# Side-chain replacements in a minibinder against a CsgD family regulator

The target was a DNA-binding transcriptional regulator of the CsgD family from Bradyrhizobium, possibly a single domain of the full protein. Its binding site spanned several helices and the loops joining them.

Target sequence: MSDVDERVVVLSQREVECLRWVENGKSSWAIGVILNVSDNTVNFHIKNAMRKLDASTRTQAVVKARRLSLI

Starting binder, 91 residues: SDEEIREIIEELFDKLEDLLEKIKDLLEEGDEKHVEELDKLFDKVWDLLDKARREHAKIDDEEAKAKFAAKIAKLEKLFDKLHFYFLRMLQ

Folding the sequences together gives this model.
């Protein structure tokens, strides 16, 4: 059993929803239409997800979230 | 003004077309060495498409608004197709 804790990433429900639509190629504007929120709100969720995943791009965030089974 | 907004969107179209063509060229090469560059290019296109939509929302003239909406939608479809292909390549 490792004595070093790995970073635990927890994404909110909205962050998961936004990343799933990013995976489907949707812009923040399109996601905002789908989720009935502003694109600024969508960008907030994506940026938070990216920060939690230590991802510098939306694609990296999607790939990392998938590898961690968060989406 | 409406004219200033249209000029901004036309500049965004030029940038988007250039970036999407570059993405298309790099994907056609199919070399894994381009993954990092493609990654950054897709993110840049996302930002410009969002900006185009924000500026488009400011247009008052309905005929102009419909014409710009159609071109933005065309670029979004191309982006979606290219990004979907990129994600498959990464799997």
């Amino acid at each position: 059993m490792s004595d070093v804790d790995e970073r635990v990433v927890v994404l909110s429900q909205r962050e998961v929803e936004c990343l799933r639509w990013v995976e489907n190629g949707k812009s923040s504007w399109a996601i905002g239409v789908i989720l009935n929120v502003s694109d600024n709100t969508v960008n907030f969720h994506i940026k938070n997800a990216m920060r939690k995943l230590d991802a510098s791009t939306r694609t990296q965030a999607v790939v990392k979230a998938r590898r961690l089974s968060l989406i | 003004s409406d004219e200033e907004i249209r000029e901004i969107i036309e500049e965004l179209f030029d940038k988007l077309e250039d970036l999407l063509e570059k993405i298309k060229d790099l994907l056609e090469e199919g070399d894994e060495k381009h993954v990092e560059e493609l990654d950054k290019l897709f993110d840049k296109v996302w930002d410009l498409l969002d900006k185009a939509r924000r500026e488009h929302a400011k247009i008052d003239d309905e005929e102009a608004k419909a014409k710009f909406a159609a071109k933005i939608a065309k670029l979004e479809k191309l982006f979606d197709k290219l990004h979907f292909y990129f994600l498959r390549m990464l799997q």

One part of the site ran from target V22 through the G25–S27 loop to S28 and W29, with D39, N40 and N43 nearby. Another included target T57, R58, T59 and Q60. The binder faced this surface with its second and third helices, and each mutant was built on the running best and compared with it. All structures here were predicted, and the binding outcomes were computed from their interfaces rather than measured.

## W46F

Replacing W46 in the binder's second helix with phenylalanine increased predicted affinity. The tryptophan had rested against target V22, S27 and R58 and hydrogen-bonded to the K26 backbone. Phenylalanine gave up that bond and the S27 contact, but kept V22 and R58 and lay against G25 and K26. Binder D50 also lost a hydrogen bond to target S28. The smaller ring may have fitted the loop well enough to outweigh those losses, and this mutant became the running best.

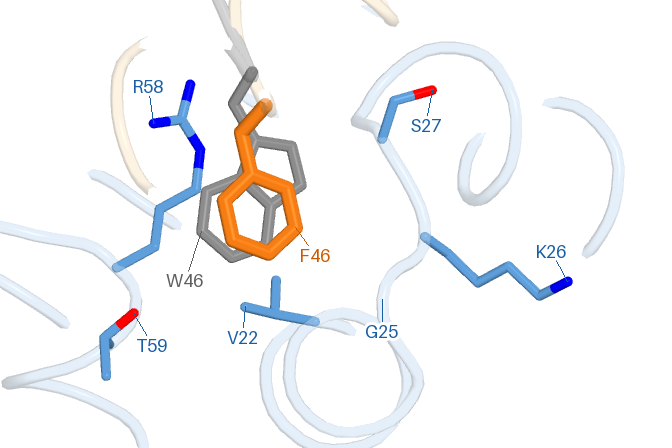
W46F beside target V22, G25, K26, S27 and R58, with the old side chain in gray, the new one in orange and target residues in blue. The close-ups each come from a single predicted structure, whose polar contacts are dashed; a bond that most other predictions lack is treated as absent in the text.

## D50W

Predicted affinity fell sharply with D50W, a turn further along the same helix. The aspartate had accepted a hydrogen bond from the backbone of target W29, despite sitting near the negatively charged target D39. Tryptophan instead contacted target D39 and N43 and bonded to N40. Binder F46 gained contacts, but binder D43 loosened its hold on target R58, and binder A57 left W29. The bulky ring probably disturbed the fit beyond its own position.

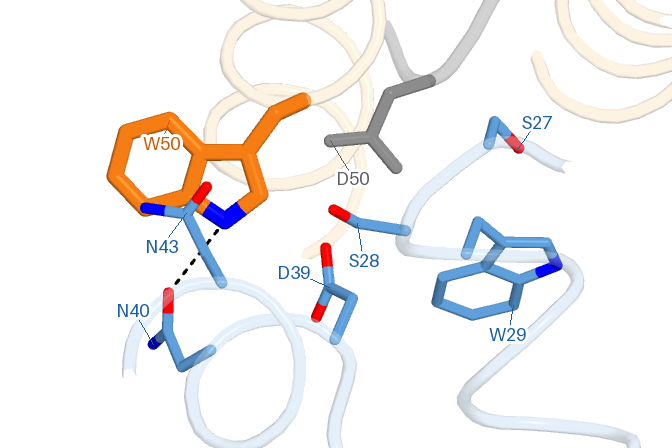
D50W with target S28, W29, D39, N40 and N43.

## F79Y

F79Y, in the binder's third helix, was expected to hurt binding considerably. Both rings lay against target G25, and the added hydroxyl found no hydrogen-bond partner on the target. Binder F46 and D80 gained loop contacts, while D43 lost a backbone hydrogen bond to target R58 and A57 lost touch with W29. These small shifts did not clearly explain so large a drop.

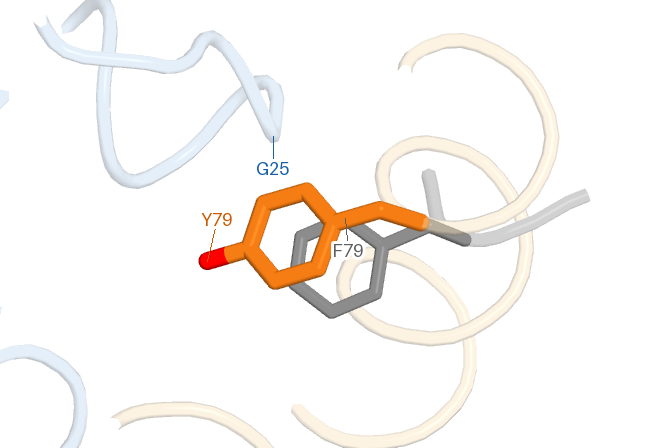
F79Y next to target G25.

## D39S

Shortening the binder's D39 to serine caused a large decrease in predicted affinity. From the second helix, the aspartate had hydrogen-bonded to target T57 and Q60, whereas serine only grazed T57. It was presumably too short to reach the donors that the carboxylate had engaged.

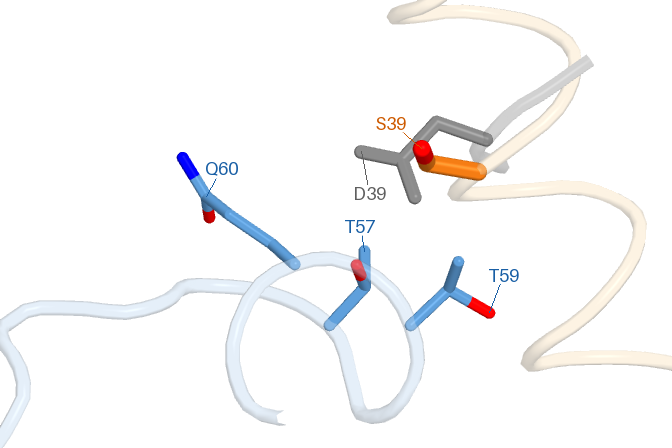
Binder replacement D39S with target T57, T59 and Q60.

## D43N

The binder replacement D43N also lowered predicted affinity steeply. This second-helix aspartate had touched target T57 and held R58 through a salt bridge and hydrogen bonding involving the backbone. Asparagine kept only the T57 contact, and a new contact between binder D50 and target S27 did not compensate. Since the side chains are nearly the same size, the loss pointed to a need for the charged carboxylate.

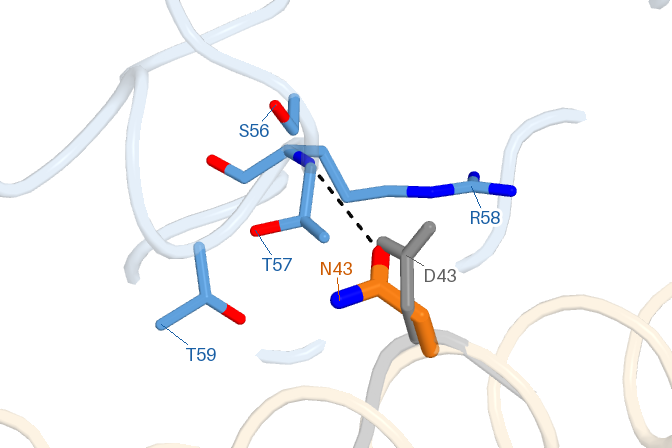
D43N beside target S56, T57, R58 and T59.

## L87H

With L87H, near the end of the binder's third helix, predicted affinity dropped far below that of the running best. Leucine had leaned against target E23. The mutant could not be placed reliably on the target, so its contacts were unknown. A polar, rigid ring may have been a poor substitute for an aliphatic surface here.

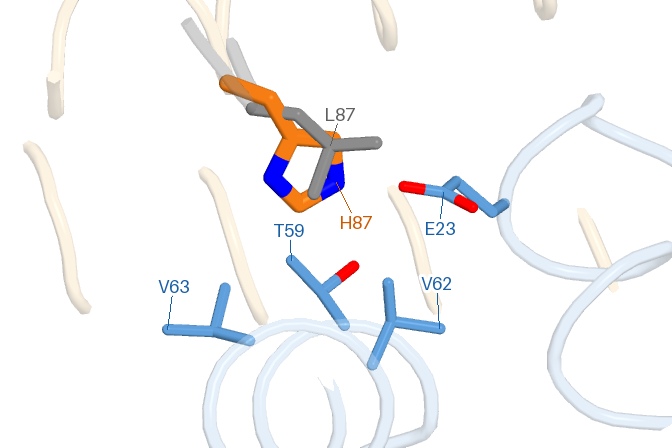
L87H, laid onto the earlier design's pose, with target E23, T59, V62 and V63.

## L90I

L90I left predicted affinity essentially unchanged. At the binder's C-terminal end, the leucine's backbone had hydrogen-bonded to target R67. Isoleucine touched target V63 instead, and binder D43 lost some packing against R58. The exchanges seemed to balance, and leucine was retained.

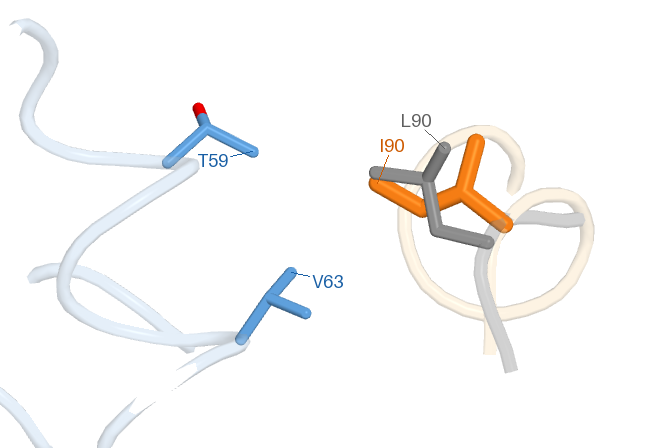
L90I near target T59 and V63.

## D50R

Arginine at binder position 50 was expected to hurt badly. A positive charge near target D39 might look attractive, but the arginine formed no salt bridge there. It gave up the W29 backbone bond, contacted target S28 and N43, and bonded to N40. The binder shifted, gaining some loop contacts but losing the salt bridge from its R54 to target D39, a D43 backbone bond to target R58, and the A57 contact with W29. The long side chain apparently did not fit the original arrangement.

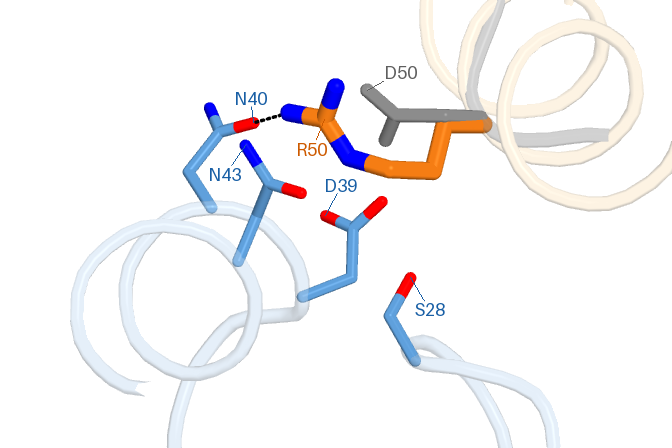
D50R, with the old binder laid onto the new pose, near target S28, D39, N40 and N43.

## F42Y

A large loss of predicted affinity followed F42Y in the binder's second helix. Either ring only brushed target T59. Elsewhere, binder D43 lost packing against target R58 and D50 gained it against S27. The contacts offered little explanation, although the hydroxyl may have been awkward in a partly buried position.

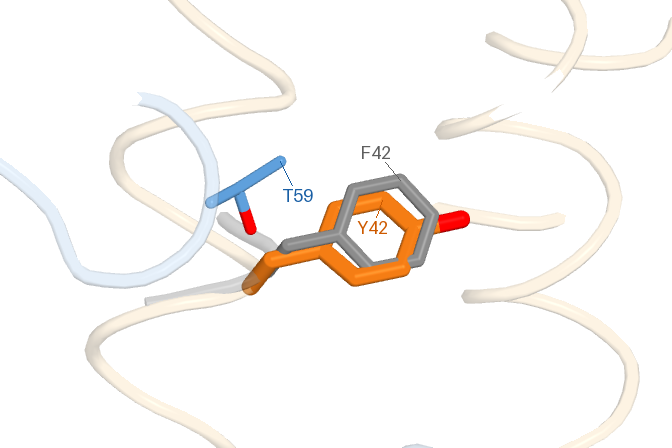
F42Y beside target T59.

## R53N

R53N, further along the binder's second helix, increased predicted affinity. Asparagine lay against target W29, as arginine had. The differences were among its neighbors: binder F46 and D50 both gained contact with target S27, while D43 lost some packing against R58. The shorter side chain may have let the helix settle closer to the loop. This mutant became the running best, carrying W46F and R53N, and in it D50 hydrogen-bonded to target S27 and the backbone of S28 and W29.

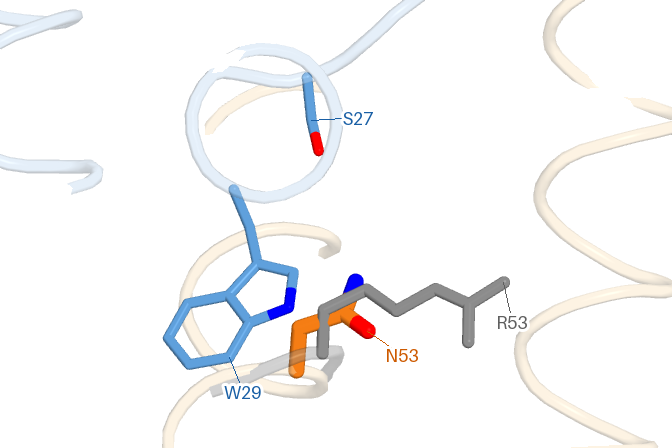
R53N with target S27 and W29.

## D50K

Predicted affinity decreased greatly when binder D50 became lysine. No dependable placement emerged for this mutant, so new contacts could not be assigned. The aspartate had sat where a target helix begins and exposes its backbone NH groups. A carboxylate suits such a spot, whereas lysine's ammonium group cannot accept those hydrogen bonds.

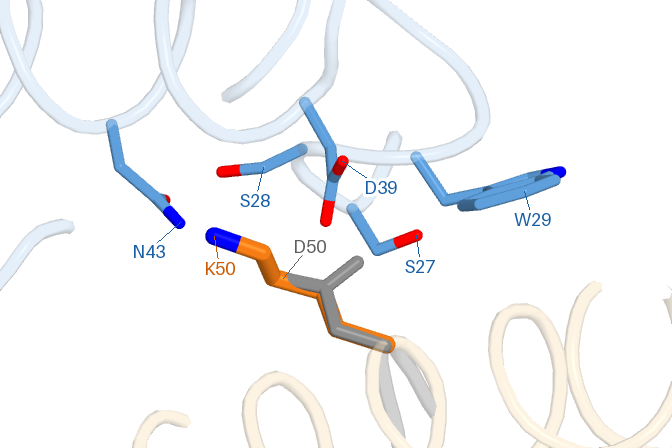
D50K, laid onto the earlier design's pose, with target S27, S28, W29, D39 and N43.

## H83F

H83F, in the binder's third helix, was expected to neither help nor hurt appreciably. Histidine's hydrogen bond to target T59 gave way to phenylalanine contacts with E23 and G25. Binder D80 also gained contact with target G25 and a salt bridge to K26. These gains plausibly offset the lost bond, and the running best kept its histidine.

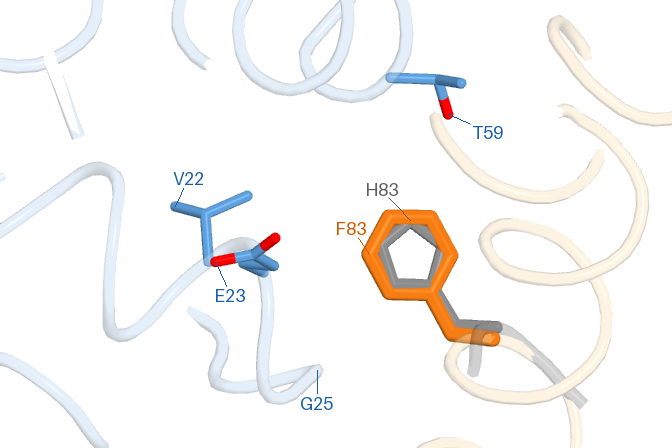
H83F among target V22, E23, G25 and T59.

## D43Y

Tyrosine in place of binder D43 brought a steep fall in predicted affinity. The aspartate had supplied a salt bridge and a backbone-directed hydrogen bond to target R58, and the mutant's position on the target was too uncertain to interpret. As with asparagine, removing the carboxylate was the likely cause, perhaps compounded here by bulk.

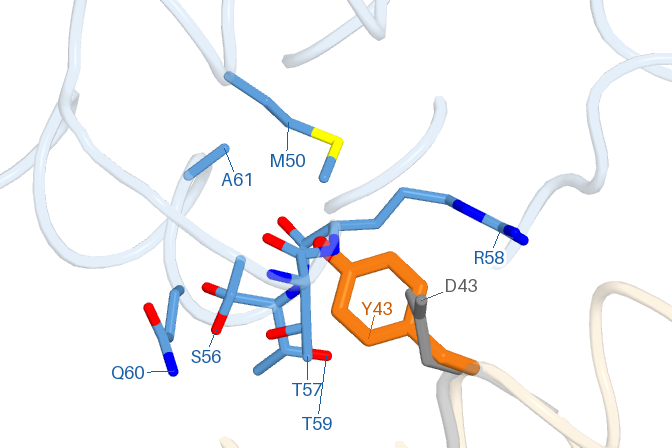
D43Y, laid onto the earlier design's pose, near target T57, R58, T59 and Q60.

## F46Y

Adding a hydroxyl to the binder's ring, F46Y, was expected to hurt substantially. Yet tyrosine kept the phenylalanine's contacts with target V22, G25, K26, S27 and R58 and added a hydrogen bond to the V22 backbone. Binder D43 and F79 gained contacts too, so the contacts did not account for the result. Burying a hydroxyl may have cost more than its bond returned. Of the aromatic residues tried here, the wholly nonpolar one fared best.

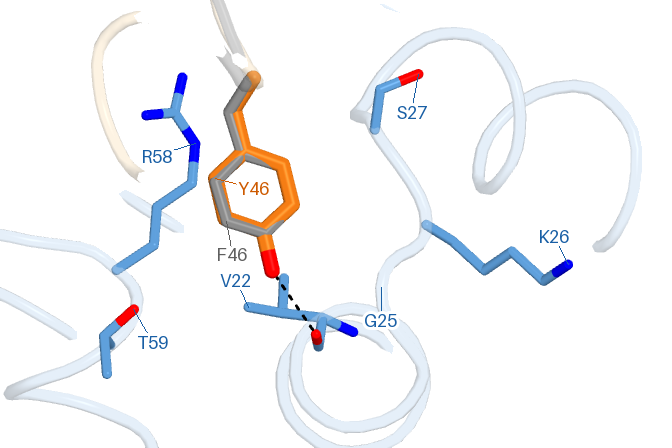
F46Y with target V22, G25, K26, S27 and R58.

## D50L

The binder replacement D50L markedly decreased predicted affinity. Leucine touched target S28, W29 and D39, but made none of the aspartate's hydrogen bonds to S27 or the S28–W29 backbone. Although similar in shape, it probably covered those polar groups without satisfying them.

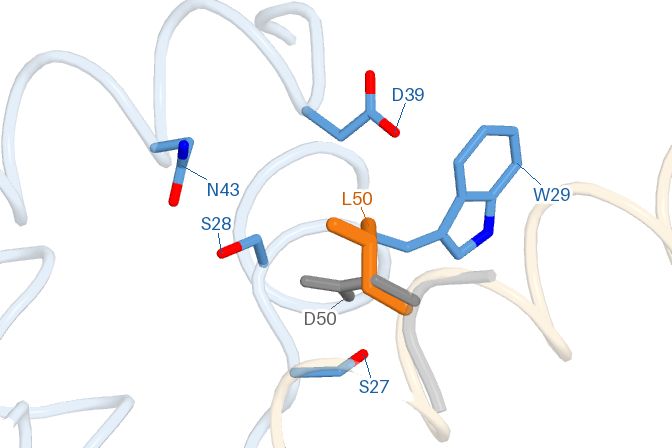
D50L beside target S27, S28, W29 and D39.

## D50A

Alanine at binder position 50 decreased predicted affinity too, though less severely. It made only glancing contact with target S27, S28 and W29, and the hydrogen bonds were gone. Binder F46 lost touch with target S27, while F79 gained contact with G25. The milder penalty suggested that leaving this space empty cost less than filling it with an unsuitable side chain.

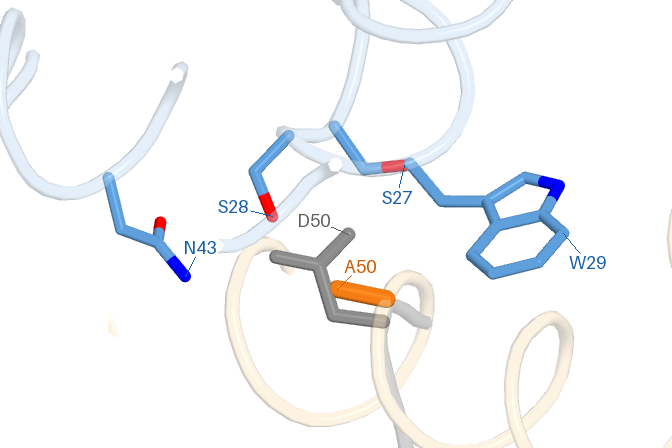
D50A with target S27, S28 and W29.

## D50E

D50E kept the binder's negative charge, but predicted affinity decreased sharply. Glutamate still touched target S28, but lost the bonds to S27 and the backbone, bonding to target N43 and approaching the similarly charged target D39. Binder F46 lost contact with target K26, while F79 gained G25. The extra methylene seemed to carry the carboxylate past its partners, so charge alone was not enough.

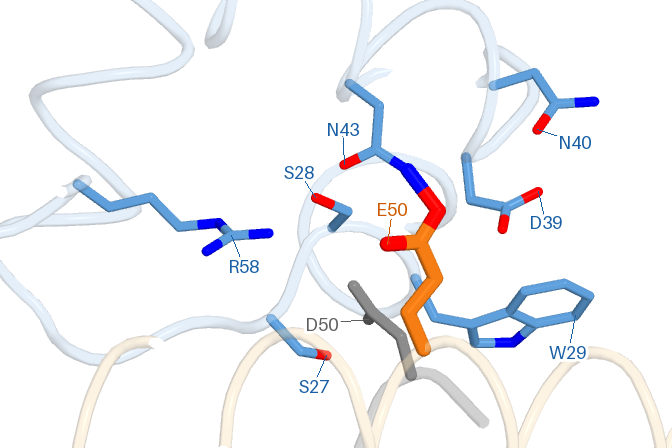
D50E near target S27, S28, W29, D39 and N43.

## D80E

Lengthening binder D80 to glutamate increased predicted affinity. From the third helix, the aspartate had only skimmed target N24 and G25. Glutamate lay against G25 and K26 and formed a salt bridge with the lysine. Here the extra methylene appeared to supply useful reach, and the replacement was kept.

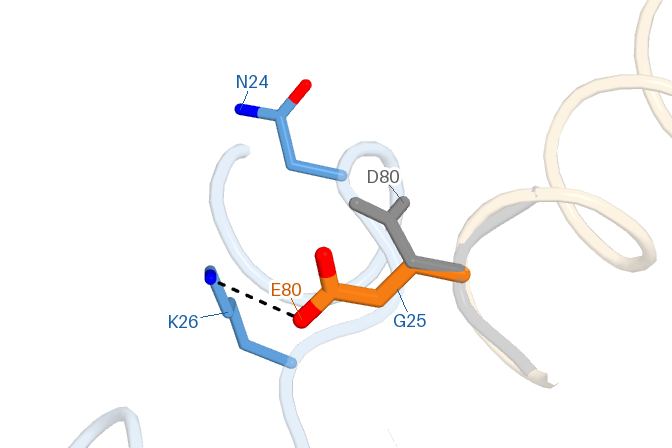
D80E with target N24, G25 and K26.

## The final design

The best design overall combined W46F, R53N and D80E. Its predicted affinity was far higher than that of the starting binder, and its interface was modelled with confidence.

Final sequence: SDEEIREIIEELFDKLEDLLEKIKDLLEEGDEKHVEELDKLFDKVFDLLDKANREHAKIDDEEAKAKFAAKIAKLEKLFEKLHFYFLRMLQ

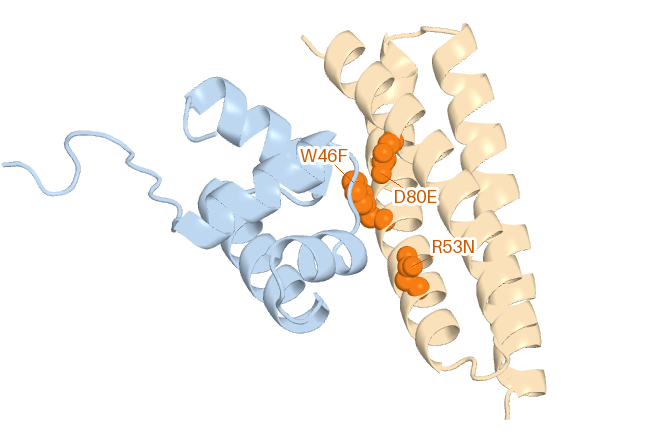
The final complex, with the target in pale blue, the binder in pale orange and side chains that differ from the start as orange spheres.

## What this target wants from a binder

The predictions favored a row of aspartates along the binder's second helix. D39 engaged target T57 and Q60, D43 held target R58, and D50 bonded to target S27 and the S28–W29 backbone. Every replacement tried at these positions was expected to hurt, even the conservative D43N and D50E. Binder D47 and R54 added salt bridges to target R58 and D39, respectively, but were not tested.

Amid these polar contacts, the predictions favored phenylalanine at binder position 46, between target V22, the G25–S27 loop and R58. They also preferred asparagine to arginine at 53, beside target W29. On the third helix, glutamate at 80 reached target K26, and leucine at 87 was preferred to histidine against target E23. Position 83 tolerated histidine or phenylalanine, and position 90 leucine or isoleucine.

The changes to avoid were removing the second-helix carboxylates at 39, 43 or 50, lengthening the side chain at 50, and putting tyrosine in place of phenylalanine at 42, 46 or 79. Predicted binding appeared to depend on each side chain having the right length and polarity for its partners, and extra contacts alone did not ensure a gain.